# A minibinder for an HxlR family transcriptional regulator

The starting design is an 89-residue minibinder whose three helices lie against a largely helical surface of its target, a bacterial HxlR family transcriptional regulator. All structures and binding effects described here are computed, not measured.

Target sequence: MECVPEYQPEYHCPVELAVDLVGGRWTPVILAHLKQGELRYGQLRRLLPGISEKMLTQRLRELERARLVERTVHDEDAVVTVSYRLSAEGRELGPMLQAMYDWGERRAERDGVVISPLPR

Starting binder: SNPWNEGLTPAEIRRQYEAILVIMDRELAEVERRARTAGPRARRIAASARSARDRAAALVAGPLDDEDVDAVDIYILLFFIGYWLFNLN

The binder's opening loop sits by target Arg25, and helix 1 runs across Trp26, Val29 and His33. Helix 2 meets target Tyr101, Asp102 and Glu105, while helix 3 covers a patch that includes Pro28, Leu31 and Leu97. Each mutant is made from, and compared with, the current lead, which is initially the starting design.

## 1. Y17F and E27D

Binder Tyr17 rests on and hydrogen-bonds to target Arg25, and Glu27, also in helix 1, does likewise with target His33. Which is predicted to bind more tightly, the Y17F/E27D mutant or the starting design?

The mutant, by a wide margin, and it becomes the current lead. Phe17 stays against Arg25 without the hydrogen bond, while the shorter Asp27 keeps its bond to His33 but loses the packing. These contacts do not explain the gain, and neither substitution can be credited alone.

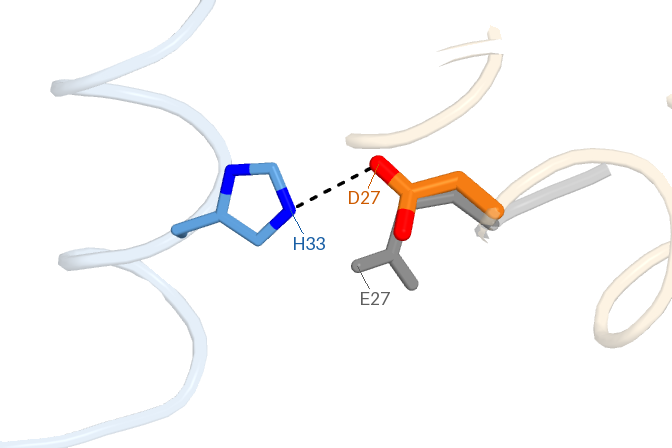
E27D beside target His33, with the old side chain gray, the new one orange and target residues blue. Dashes in these pictures mark polar contacts in a single prediction; a bond that most other predictions lack is treated as absent in the text.

## 2. D65S

Binder Asp65 lies in a loop, with no lasting target contact. Relative to the current lead, is D65S predicted to bind more tightly or more loosely?

More tightly, so it is carried forward. Ser65 is no more engaged, but binder Trp84 gains a backbone hydrogen bond to target Lys35. The benefit is presumably indirect, perhaps through loop shape or charge.

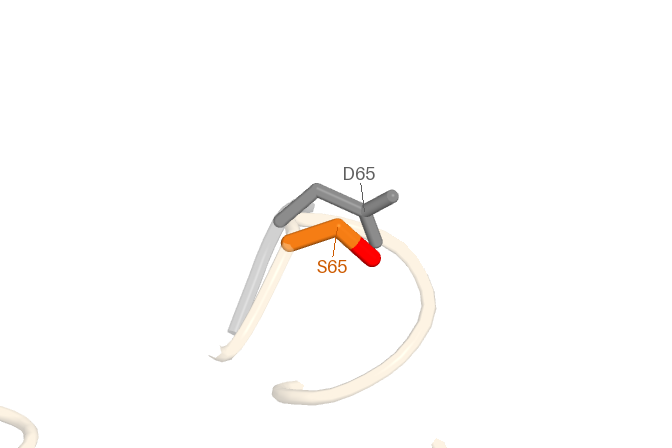
D65S, with no target residue near enough to draw.

## 3. I20T

Binder Ile20, in helix 1, lies against target Arg25 and Trp26. Where does I20T stand against the current lead in predicted binding?

Far behind. Thr20 only grazes target Trp26 and Val29, and binder Gln16, Phe80 and Trp84 also lose contacts. Threonine is probably too small and polar to cover the tryptophan ring as isoleucine does.

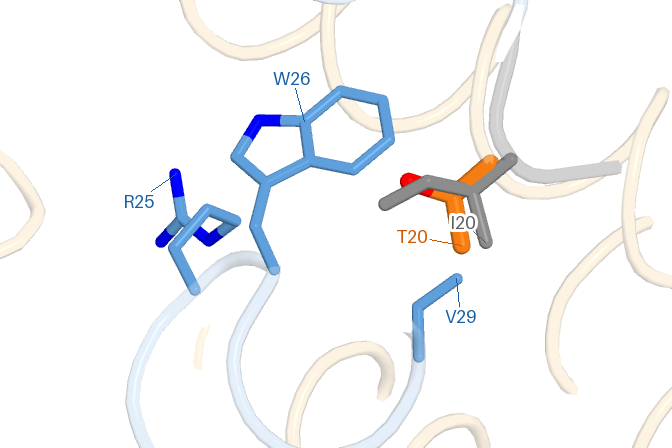
I20T with target Arg25, Trp26 and Val29.

## 4. L85Y

Binder Leu85, in helix 3, nestles against target Leu97, Gln98 and Tyr101. Imagine changing the current lead only by L85Y: how would its computed affinity compare?

It would be lower. Tyr85 retains Gln98 but loses Leu97 and Tyr101, suggesting that a long, flat ring fits this spot less well than branched leucine.

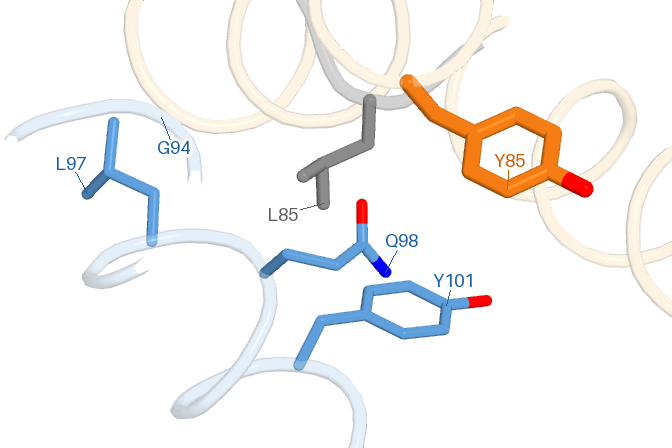
L85Y with target Gly94, Leu97, Gln98 and Tyr101.

## 5. L88D

Binder Leu88, at the end of helix 3, touches target Lys35 in the starting design but has no stable partner in the current lead. Which is predicted to bind more tightly, the L88D mutant or the lead?

The mutant, which takes over as the current lead. Asp88 forms a salt bridge with Lys35, so the gain likely comes from replacing an idle hydrophobic side chain with a complementary charge.

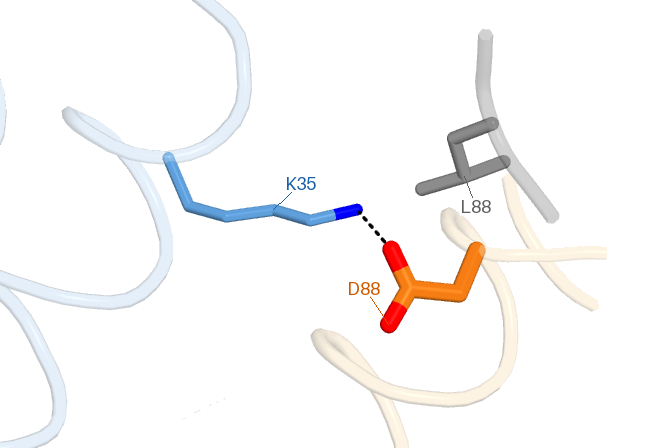
L88D beside target Lys35, with the old binder overlaid on the new pose.

## 6. L85E

Binder Leu85 still contacts target Leu97, Gln98 and Tyr101. Is L85E expected to be a tighter or a looser binder than the current lead?

Much looser. Glu85 touches Leu97 and Gln98 and hydrogen-bonds to the Gln98 backbone, but, like tyrosine, it loses Tyr101. Partly burying a charge probably costs more than the new bond returns.

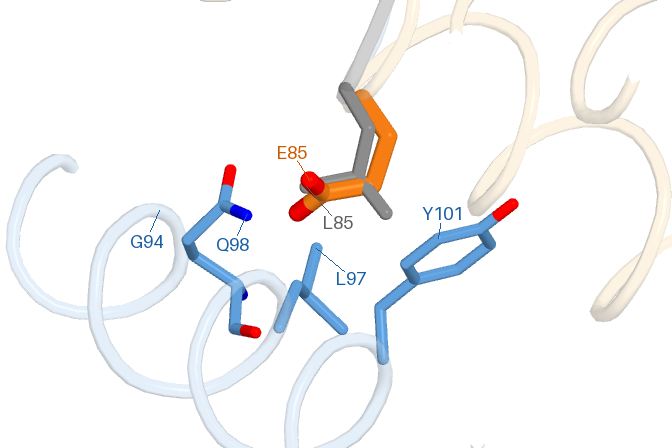
L85E with target Gly94, Leu97, Gln98 and Tyr101.

## 7. N89Q

Asn89, the binder's C-terminal residue, has no regular partner on the target. Where does N89Q stand in predicted binding?

Level with the current lead, which is kept. Gln89 has a longer reach but also finds no partner, which may be why it matters little.

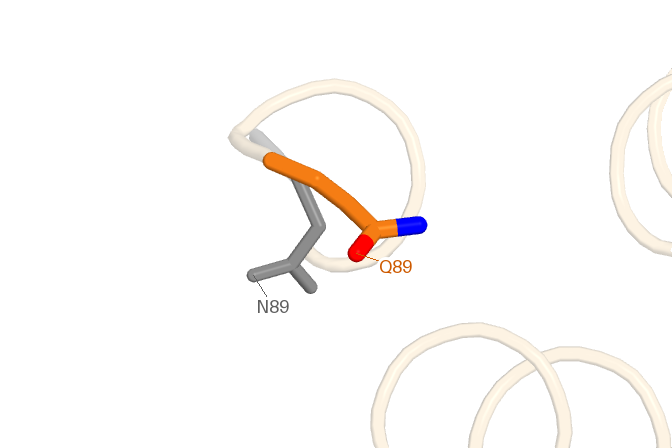
N89Q, with no target residue close enough to show.

## 8. I81W

Binder Ile81, in helix 3, leans on target Leu97. If the current lead changed only by I81W, how would its modelled affinity compare?

It would be roughly unchanged, so Ile81 stays. Trp81 keeps the Leu97 contact, hydrogen-bonds to that residue's backbone and reaches target Met100. There seems to be room for a larger hydrophobic group, although the added contacts bring no clear advantage.

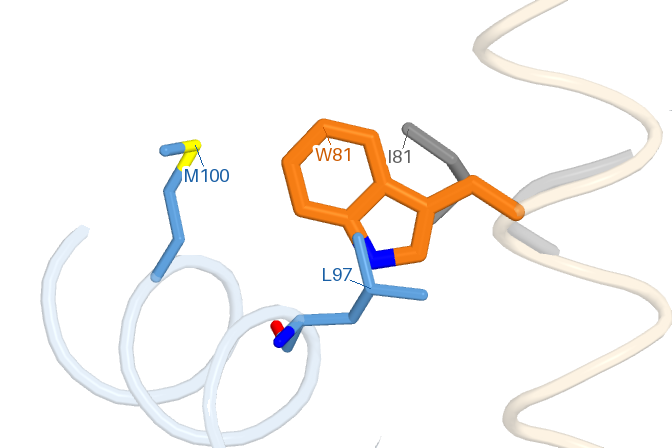
I81W with target Leu97 and Met100.

## 9. R41H

Binder Arg41, in helix 2, rests on target Tyr101 and forms salt bridges with Asp102 and Glu105. Which is predicted to bind more tightly, the R41H mutant or the current lead?

Neither; they look equivalent, and the lead stands. His41 keeps the Tyr101 contact without the salt bridges. Those may contribute little, perhaps because binder Arg44 also pairs with Glu105.

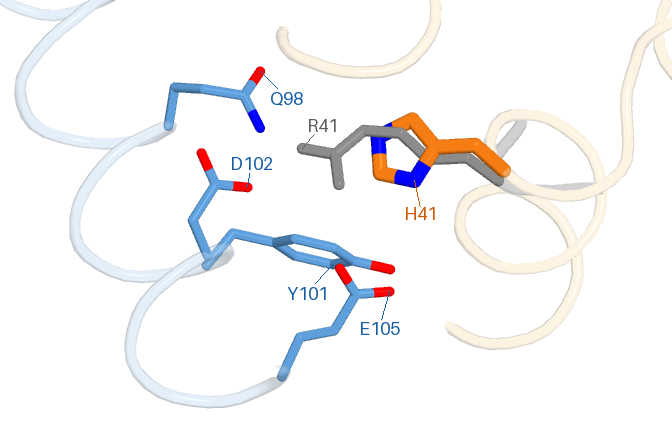
R41H with target Gln98, Tyr101, Asp102 and Glu105.

## 10. N5D

Binder Asn5, in the opening loop, hydrogen-bonds to target Arg25. Is N5D predicted to bind more tightly or more loosely than the current lead?

Neither, and it is not adopted. Asp5 makes no lasting contact, even though its charge complements arginine. The original hydrogen bond appears dispensable.

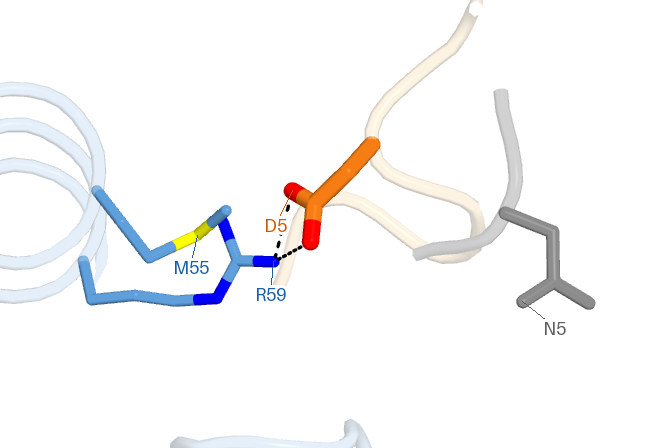
N5D with target Met55 and Arg59, the old binder overlaid on the new pose.

## 11. W4F

Binder Trp4, in the same loop, lies against target Gly24, Arg25 and Arg59. Where does W4F stand in computed binding?

Level with the current lead, so Trp4 remains. Phe4 touches target Gly23, Gly24 and Arg59 and makes a backbone hydrogen bond to Arg25. The smaller aromatic ring apparently does much the same job.

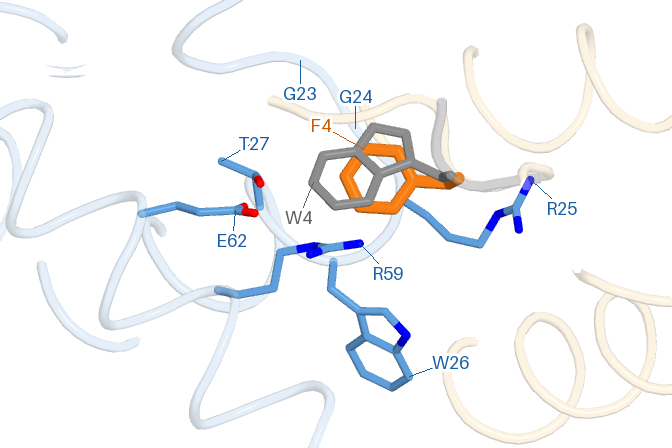
W4F with target residues including Gly23, Gly24, Arg25 and Arg59.

## 12. L8V

Binder Leu8, another loop residue, only brushes target Arg25. Imagine the current lead with L8V alone: how would its predicted affinity compare?

It would be comparable, and the lead is unchanged. Val8 has no steady partner, while binder Arg15 gains a hydrogen bond to the backbone of target Gly50 and binder Gln16 gains one to target Trp26. Position 8 seems peripheral.

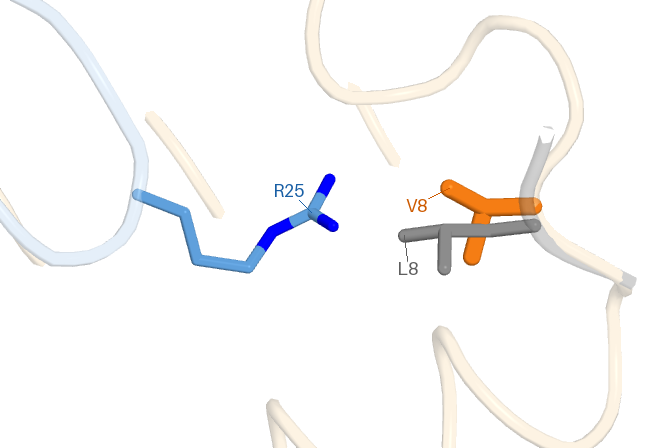
L8V near target Arg25.

## 13. I81E

Binder Ile81 makes a hydrophobic contact with target Leu97. Which is expected to bind more tightly, the I81E mutant or the current lead?

The lead, by far. The mutant is modelled in a different pose, where Glu81 touches target Thr57, forms a salt bridge with Arg71 and lies near the like-charged Glu64. Since tryptophan is tolerated here, the likely problem is charge against a nonpolar patch, and the salt bridge belongs to the altered pose.

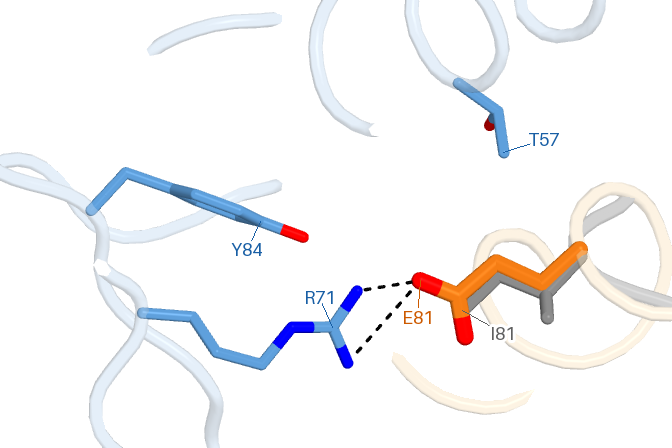
I81E with target Thr57, Arg71 and Tyr84, the old binder overlaid on the new pose.

## 14. D27L

Binder Asp27, in helix 1, hydrogen-bonds to target His33. Relative to the current lead, is D27L predicted to be a tighter or a looser binder?

Looser. Leu27 scarcely reaches His33, and binder Ile23 loses its contact with target Pro49. Both glutamate and aspartate hydrogen-bond to this histidine, so leucine's inability to do so is a plausible cause.

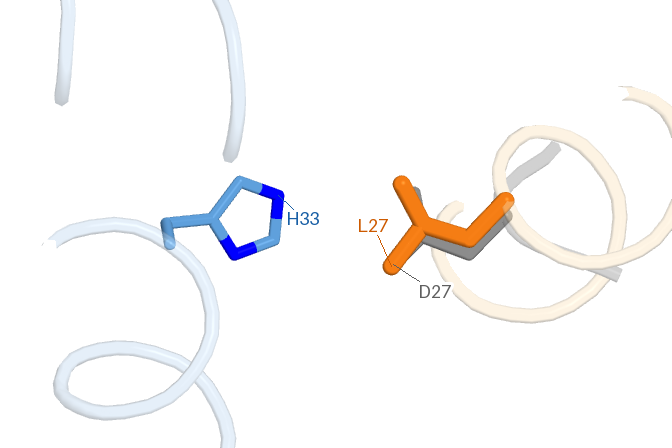
D27L beside target His33.

## 15. A47L

Binder Ala47, in helix 2, sits against target Pro117. Where does A47L stand in modelled binding?

Level with the current lead, which is retained. Despite its greater size, Leu47 makes no consistent target contact, suggesting that the alanine's contact is worth little.

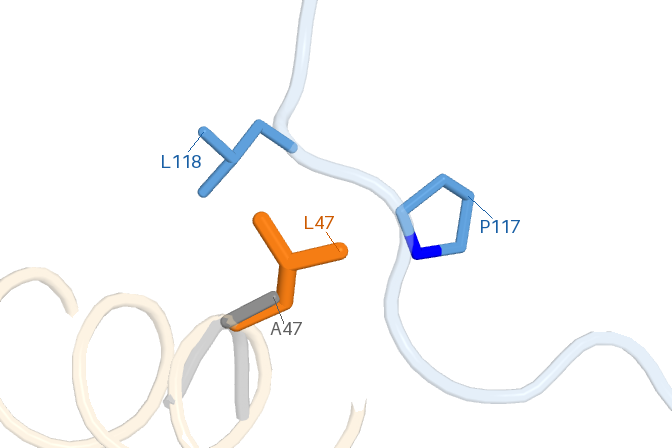
A47L with target Pro117 and Leu118.

## 16. I20S and S51G

Binder Ile20 contacts target Arg25 and Trp26, while binder Ser51, in helix 2, touches target Pro117. With both I20S and S51G, how would predicted affinity compare with that of the current lead?

It would be lower. Ser20 only skims Arg25 and Trp26, and Gly51 lightly touches target Pro117, Leu118 and Pro119. Binder Ala19 and Ile23 lose Trp26, although binder Gln16, Arg50 and Asp54 gain contacts. Poorer packing at position 20 would agree with I20T, but the two substitutions cannot be separated here.

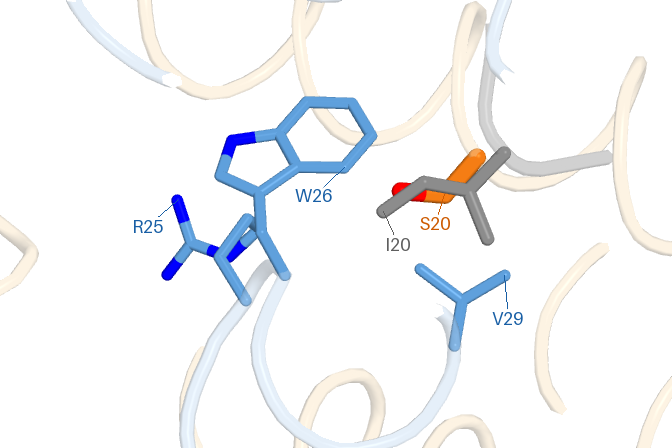
I20S with target Arg25, Trp26 and Val29.

## 17. N5S

Binder Asn5 hydrogen-bonds to target Arg25 from the opening loop. Which is predicted to bind more tightly, the N5S mutant or the current lead?

Neither, so the lead stays. Ser5 preserves the hydrogen bond, but aspartate fares similarly without it, so the position seems simply tolerant of small polar residues.

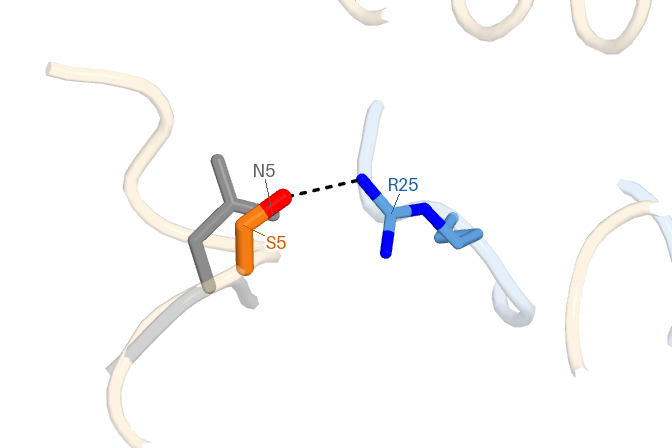
N5S beside target Arg25.

## Which design ranks best overall?

Mutant 5, carrying Y17F, E27D, D65S and L88D, finishes as the lead and is predicted to bind far better than the starting design.

Final binder: SNPWNEGLTPAEIRRQFEAILVIMDRDLAEVERRARTAGPRARRIAASARSARDRAAALVAGPLSDEDVDAVDIYILLFFIGYWLFNDN

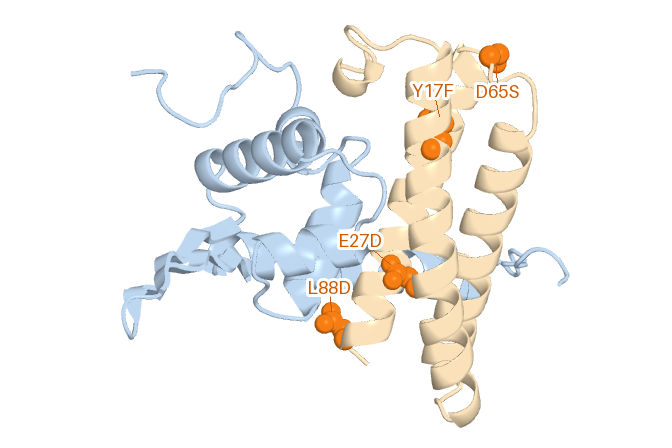
The whole final complex, with the target pale blue, the binder pale orange and side chains that differ from the start as orange spheres.

## What does this target want from a binder?

The predictions favor hydrophobic side chains at the heart of the interface: binder Ile20 against target Arg25 and Trp26, isoleucine or tryptophan at 81 against target Leu97, and Leu85 against target Leu97 and Tyr101. Binder Ile23, Phe80 and Trp84 also pack broadly in the model, though no mutant tests them.

Around this core, the predictions favor a hydrogen-bonding residue such as aspartate at binder position 27 for target His33, and aspartate at 88 for target Lys35. Binder Ser65 appears to help indirectly, while Phe17 is supported only together with Asp27. Binder positions 4, 5, 8, 41, 47 and 89 accept the substitutions tried without clear gain or loss.

The choices to avoid, as modelled, are a small polar residue at binder position 20, leucine at 27, tyrosine at 85 and, especially, a negative charge at 81 or 85.